# A nanobody interface on YaeO

The nanobody covers one face of a helix near the N terminus of YaeO, the Rho-specific inhibitor of transcription termination from Planctobacterium marinum, together with nearby strands and a loop. The helix presents acidic side chains beside a hydrophobic patch, and the strands offer exposed backbone and more acidic groups. Nothing here has been assayed: the structures and all effects on binding are a model's predictions.

Target sequence: MLSCDLHDYLEIICMFHYEVSITLKNDTDIDGKALDVGLNAERQEVLTLESKSGIEAVLVEQIKLIEVLTPGARFKQVSLV

Starting nanobody: QVQLQESGGGLVQAGGSLRLSCAASGTSINSYSTGWYRQAPGKERELVAGIVRSALTVYADSVKSRFTISRDNAKNTVYLQMNSLKPEDTAVYYCAAKVRDSGYERYWGQGTQVTVSS

The predicted pose of the binder on its target:
Amino acid sequence: MLSCDLHDYLEIICMFHYEVSITLKNDTDIDGKALDVGLNAERQEVLTLESKSGIEAVLVEQIKLIEVLTPGARFKQVSLV
Amino acid sequence: QVQLQESGGGLVQAGGSLRLSCAASGTSINSYSTGWYRQAPGKERELVAGIVRSALTVYADSVKSRFTISRDNAKNTVYLQMNSLKPEDTAVYYCAAKVRDSGYERYWGQGTQVTVSS
């Protein structure tokens, strides 16, 4: 489970719609514009992105690292592990 | 059911100040993130300022140093202090809240008009 501080960073990323690169625990990457954090139909936390292939939902529990690509952002990265 | 009520809007001369209030009911203000958004005629709604559960604040570049977002947990209310107002700040201001613990539902107020005359 994420700490309260980590959830706050996810909220900020989505409020500003930062461009991000997400590294999953299986070491694959997904890039896109962060849109929202919410729950899927199974009540799992998901981060919704607009990627080059469309709207994707990424399980928050599978994220290892988020890098912020947007220049001038308040922070550069968030480690979720 | 979560409800948000904005107040504090009005007509003000350029260089003046206003304080907007967003009173929440149906949930505690410290269990969710709150943002102030604005929409001018013919423009898209934009984030002005946000405050997250830990009280970390964020601001749009256009209002940085002039606006301050704050939260009063005892009154279950979020404020937007707007100083050094410009005609470009004229818009309907909306507060919005996203409640993480109730499934990340987002709630919007009805909006309050701010008009800054030159």

Residues are numbered sequentially along each chain, without an antibody numbering scheme. Each trial edits the template, meaning the best design so far, and is compared with it.

## CDR2 on the helix and CDR3 on the strands

Trial 1 changes V to P at position 52 in CDR2, where the valine rests on the target's D8 and I12. The edit is predicted to destabilize the complex. No reliable pose emerges, perhaps because proline restricts the backbone of a loop that hydrogen bonds to D8.

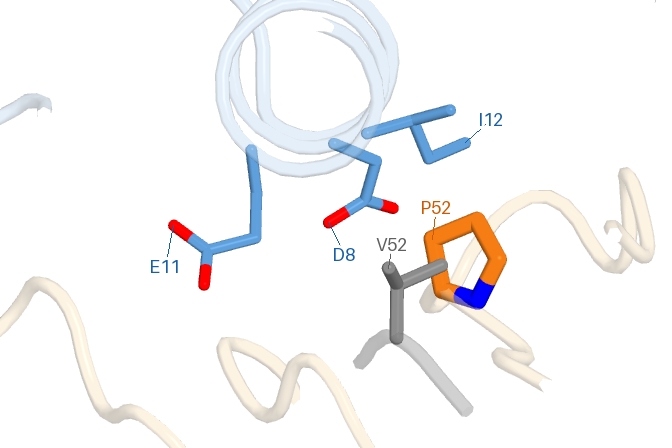
V to P at position 52 near target D8, E11 and I12, with the old side chain gray, the new one orange and target residues blue. The close-ups each come from a single predicted structure, whose polar contacts are dashed; the discussion ignores those that don't recur across predictions.

Trial 2 combines S to I at position 33 with V to N at position 52. The CDR1 serine only grazes target E11 and M15, while the valine lies against D8 and I12. Predicted binding is weaker, and the binder cannot be placed with confidence. Polar asparagine may suit I12 poorly, though the isoleucine could also be responsible.

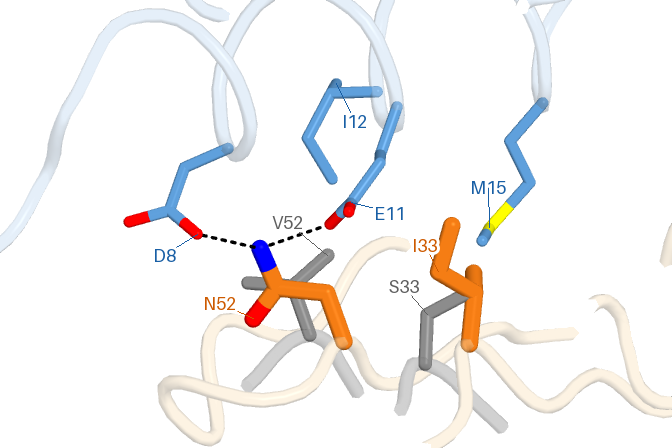
V to N at position 52 and S to I at position 33, with target D8, E11, I12 and M15.

Trial 3 makes Y to H at position 59 and K to P at position 98. The tyrosine brushes target F16, and the CDR3 lysine forms salt bridges with E11 and D36 and a hydrogen bond to the V37 backbone. The pair is predicted to be about neutral and is not kept. Proline makes no lasting contact, and histidine skims F16 and R74. In a shifted pose, binder R53 pairs with E11 and S33 meets M15, which may offset the lost lysine bonds and CDR2's reduced contact with D8 and I12.

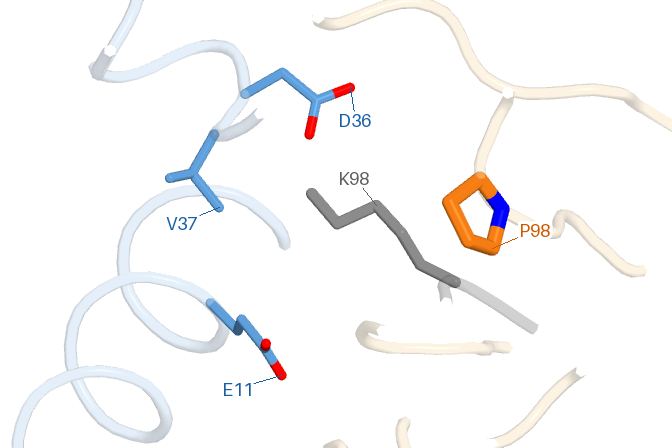
K to P at position 98, with target E11, D36 and V37.

Trial 4 introduces V to A at position 52 and R to S at position 53. The valine contacts target D8 and I12, and the arginine's backbone bonds to D8. The result is a predicted loss. Without a dependable pose, neither edit can be singled out.

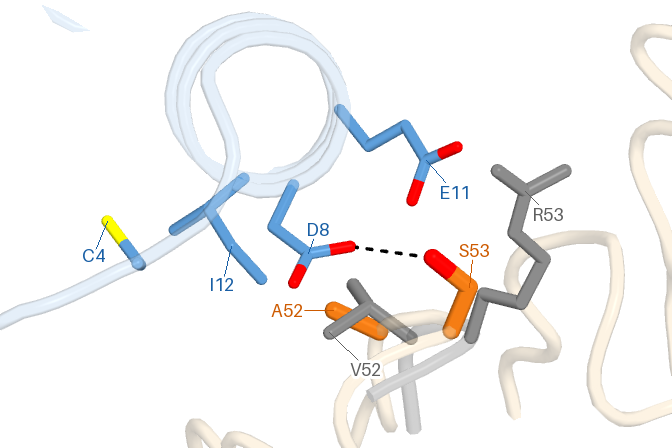
V to A at position 52 and R to S at position 53, with target C4, D8, E11 and I12.

Trial 5 joins S to L at position 33, V to P at position 52 and Y to S at position 104. Besides the serine and valine on the helix, this replaces a tyrosine that lies across target V37, G38 and L39 and both touches and hydrogen bonds to E45. The variant is predicted to bind more weakly. Its placement is uncertain, as with the proline alone, so it says little about the other edits.

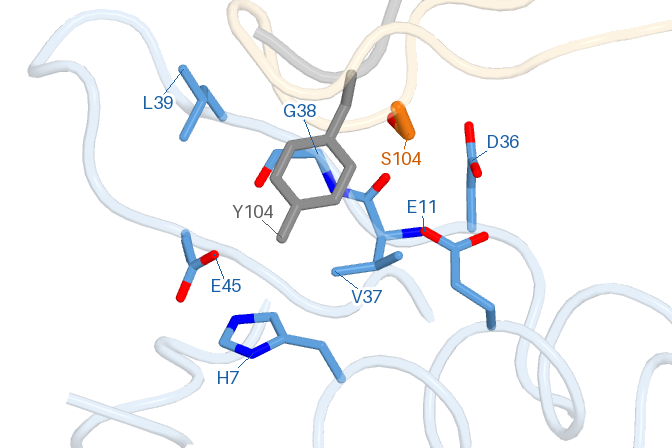
Y to S at position 104, laid onto the template's pose, with target H7, E11, D36, V37, G38, L39 and E45.

## The rim and the loop contacts

Trial 6 changes T to V at position 34 and G to R at position 103, which lightly touch target M15 and L39 respectively. Together they are predicted to stabilize the complex, and this design becomes the template. The valine still only grazes M15 and the arginine has no stable partner, although binder R106 gains a salt bridge with E11. Added positive charge may suit this acidic surface, but the edited residues' own contacts do not explain the gain.

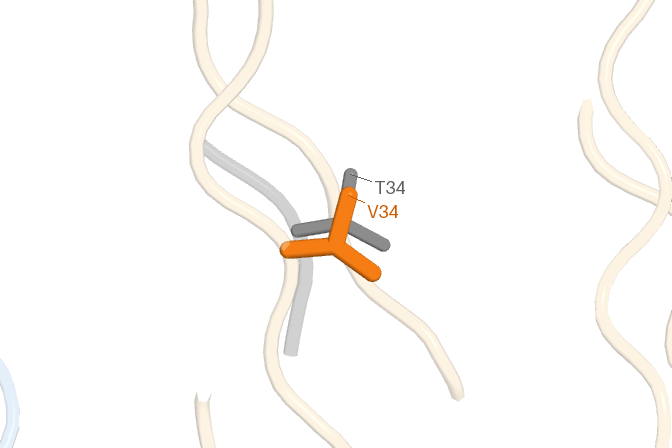
T to V at position 34, with no target residue near enough to be drawn.

Trial 7 pairs V to A at position 52 with A to G at position 55. The valine sits on target D8 and I12, whereas the alanine has no persistent contact. The pair is predicted to be strongly deleterious, and no convincing pose is found. Glycine may loosen CDR2 just as the smaller residue at 52 reduces its packing.

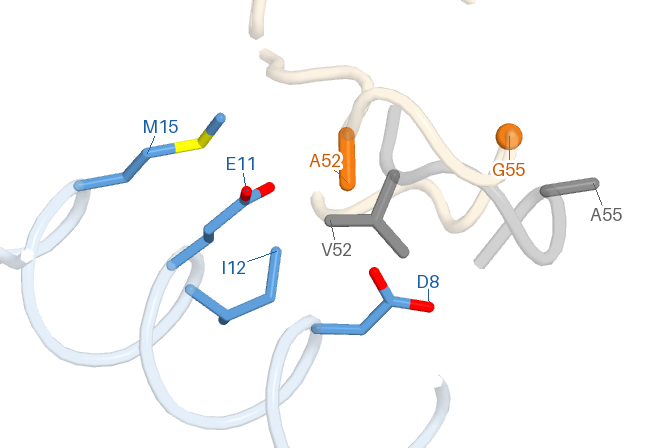
V to A at position 52 and A to G at position 55, with target D8, E11, I12 and M15.

Trial 8 makes a single edit, D to Y at position 101, where the aspartate just reaches target L39. Predicted binding is weaker. The tyrosine only skims H7, L39 and E45, while the salt bridges from binder R100 to E45 and R106 to E11 disappear. In this pose the ring seems to disturb its neighbours without settling against the target.

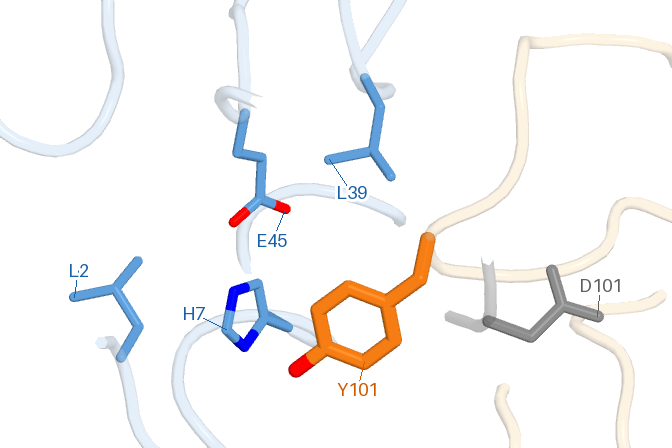
D to Y at position 101, with target L2, H7, L39 and E45.

Trial 9 tests V to I at position 52, on target D8 and I12, with Y to G at position 104, on V37 to L39 and E45. The combination is predicted to destabilize the complex. Isoleucine keeps the valine's contacts, but glycine offers only a backbone hydrogen bond to D36. The pose shifts, and binder D101 gains a backbone bond with L39 while S54 loses its backbone bond to D8 and K98 its salt bridge with E11. Losing the ring's packing is a plausible cause.

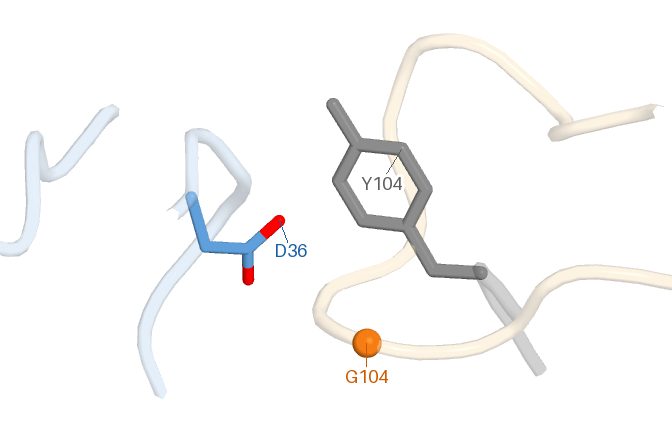
Y to G at position 104 beside target D36, with the old binder laid onto the new pose.

Trial 10 brings together V to A at position 52, V to A at position 58 and D to Y at position 101. V52 contacts target D8 and I12, V58 contacts I12, F16 and R74, and D101 grazes L39. This variant is predicted to bind more tightly and becomes the template.

The alanines keep the valines' partners in a shifted pose. Y101 now lies against L39 and E45 and bonds backbone to backbone with L39. Binder L56 reaches Y9, and R103 takes up G38 and L39 as Y104 leaves V37 and G38. Since A52 and Y101 each appear in earlier predicted losses, the benefit seems to depend on context: smaller side chains on the helix may let CDR3 settle differently on the strands.

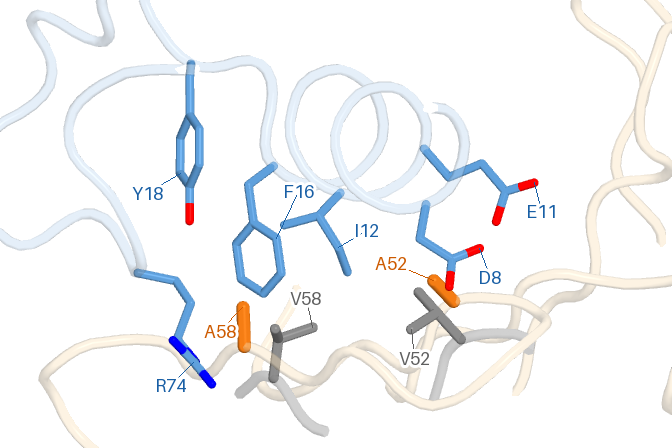
V to A at positions 58 and 52, with target D8, E11, I12, F16, Y18 and R74.

## The acidic end of the helix and the strand edge

Trial 11 changes S to A at position 54. The serine hydrogen bonds to target D8 through both its hydroxyl and its backbone. The edit gives a large predicted gain and is carried forward. Alanine retains the backbone bond and nestles against C4, and the backbones of binder R53 and A55 now also bond to D8. Removing the hydroxyl probably lets the loop's amide groups gather around the carboxylate.

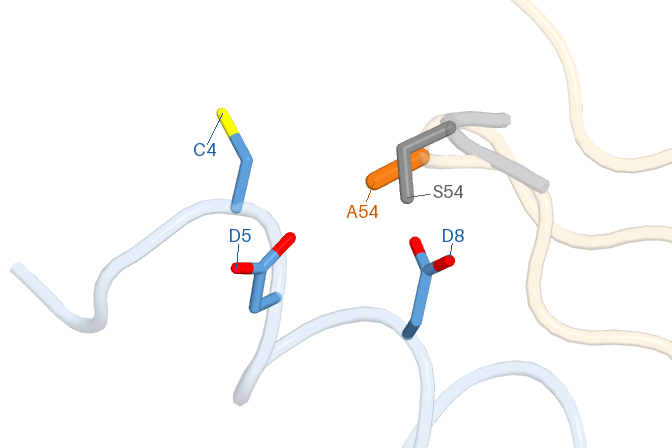
S to A at position 54, with target C4, D5 and D8.

Trial 12 combines G to N at position 35 with K to I at position 98. The glycine is in marginal contact with target M15, and the lysine bonds to D36 and the V37 backbone. Predicted binding is much weaker. Asparagine presses on M15, isoleucine finds no steady partner, and binder Y101 loses its backbone bond with L39. The lysine may matter more in this pose than in trial 3, where its removal is tolerated, or asparagine may crowd M15.

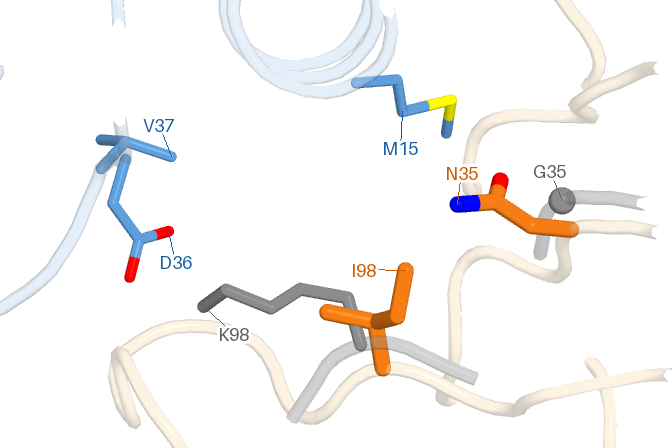
K to I at position 98 and G to N at position 35, with target M15, D36 and V37.

Trial 13 makes Y to M at position 104. In this template the tyrosine rests on target L35 and D36, and its backbone bonds to D36. The edit is predicted to be deleterious. Methionine holds no lasting contact and binder Y101 again loses its bond with L39, suggesting that the rigid ring helps seat CDR3 along the strand.

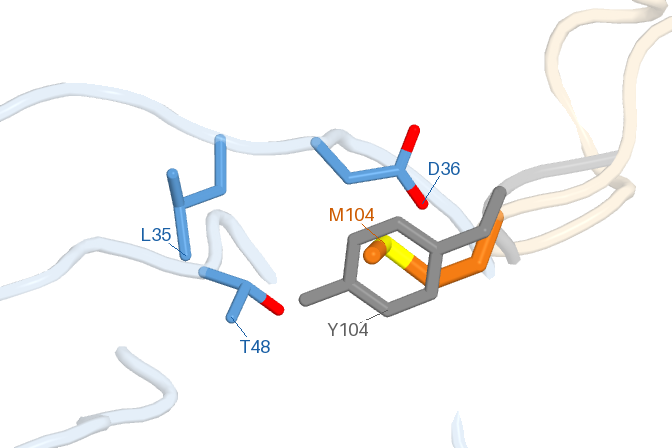
Y to M at position 104, with target L35, D36 and T48.

Trial 14 introduces G to D at position 50 and Y to P at position 101. The glycine lies just within reach of target I12, M15 and F16, while the tyrosine contacts L39 and pairs with its backbone. A large predicted loss follows, with no trustworthy pose. Either edit could account for it, since aspartate brings charge to a hydrophobic patch and proline lacks an amide hydrogen for backbone pairing.

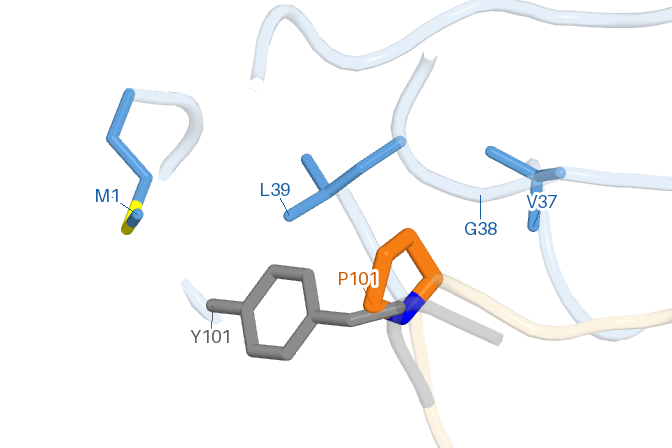
Y to P at position 101, laid onto the template's pose, with target M1, V37, G38 and L39.

Trial 15 changes R to S at position 53 and V to D at position 99. The arginine bonds through its backbone to target D8 and E11, and also lies against E11 in a salt bridge. The valine has no regular contact. The pair is predicted to be beneficial and enters the template. Serine keeps the backbone bonds and adds hydroxyl bonds to D8 and E11, binder R100 pairs with E11, and D99 stays unengaged. Serine's fit between the carboxylates is a likely reason, though it is not isolated and the same edit is part of the predicted loss in trial 4.

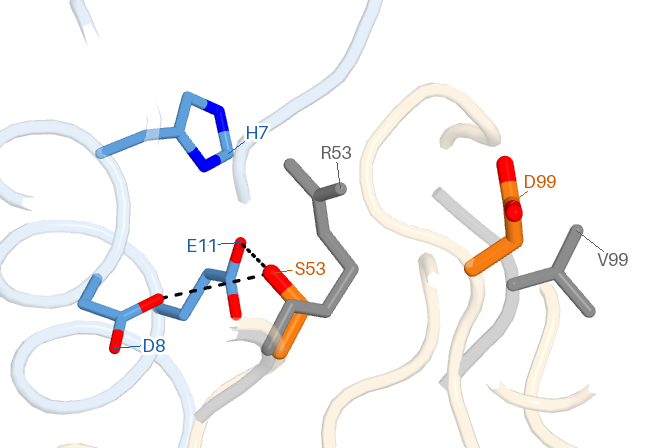
R to S at position 53 and V to D at position 99, with target H7, D8 and E11.

Trial 16 makes A to W at position 54, L to M at position 56 and R to H at position 103. The alanine touches target C4 and the leucine covers D8, Y9 and I12, each with a backbone bond to D8. The arginine lies on G38 and L39 and bonds to T48. The variant is predicted to bind more weakly. Tryptophan adds H7, methionine keeps the leucine's contacts, and histidine trades L39 for V46 while bonding to G38 and T48. However, binder S33, A52 and R100 all lose their hold on E11, possibly because the bulky tryptophan displaces the loops.

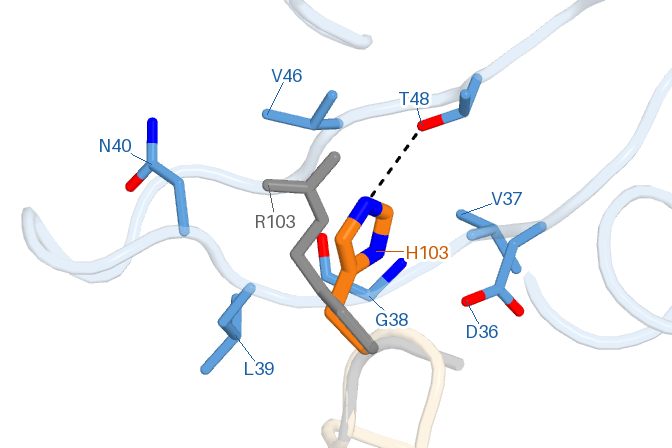
R to H at position 103, with target D36, V37, G38, L39, N40, V46 and T48.

## What the surface favors

The best design overall comes from trial 15 and carries the edits of trials 6, 10, 11 and 15. It has a confidently modelled interface and is predicted to bind much more tightly than the starting nanobody.

Best design: QVQLQESGGGLVQAGGSLRLSCAASGTSINSYSVGWYRQAPGKERELVAGIASAALTAYADSVKSRFTISRDNAKNTVYLQMNSLKPEDTAVYYCAAKDRYSRYERYWGQGTQVTVSS

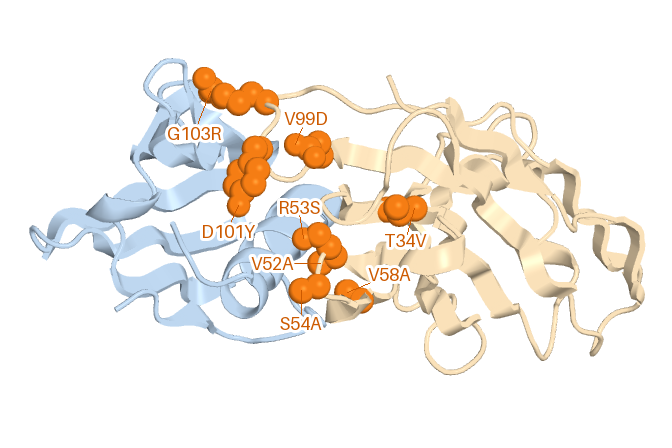
The whole final complex, with the target pale blue, the binder pale orange and side chains that differ from the start as orange spheres.

On the helix, the predictions favor a compact CDR2 whose backbone at binder positions 53 to 56 surrounds target D8. Alanine at 54 has the clearest support from a single edit. Serine at 53 and arginine at 100 supply partners for target E11. The hydrophobic patch of I12, M15 and F16 takes nonpolar side chains: binder L47, L56 and, alongside Y101, alanines at 52 and 58.

On the strands, the predictions favor lysine at binder position 98 against target D36 and V37, tyrosine at 104 beside D36, and arginine at 103 across G38, L39 and T48. Tyrosine at 101 is favored where the pose lets its backbone pair with L39.

They argue against proline at binder position 52 and against replacing the ring at 104. With less certainty, because these edits come in groups, they also disfavor tryptophan at 54, glycine at 55, proline at 101 and polar side chains at 35, 50 or 52, next to the hydrophobic patch.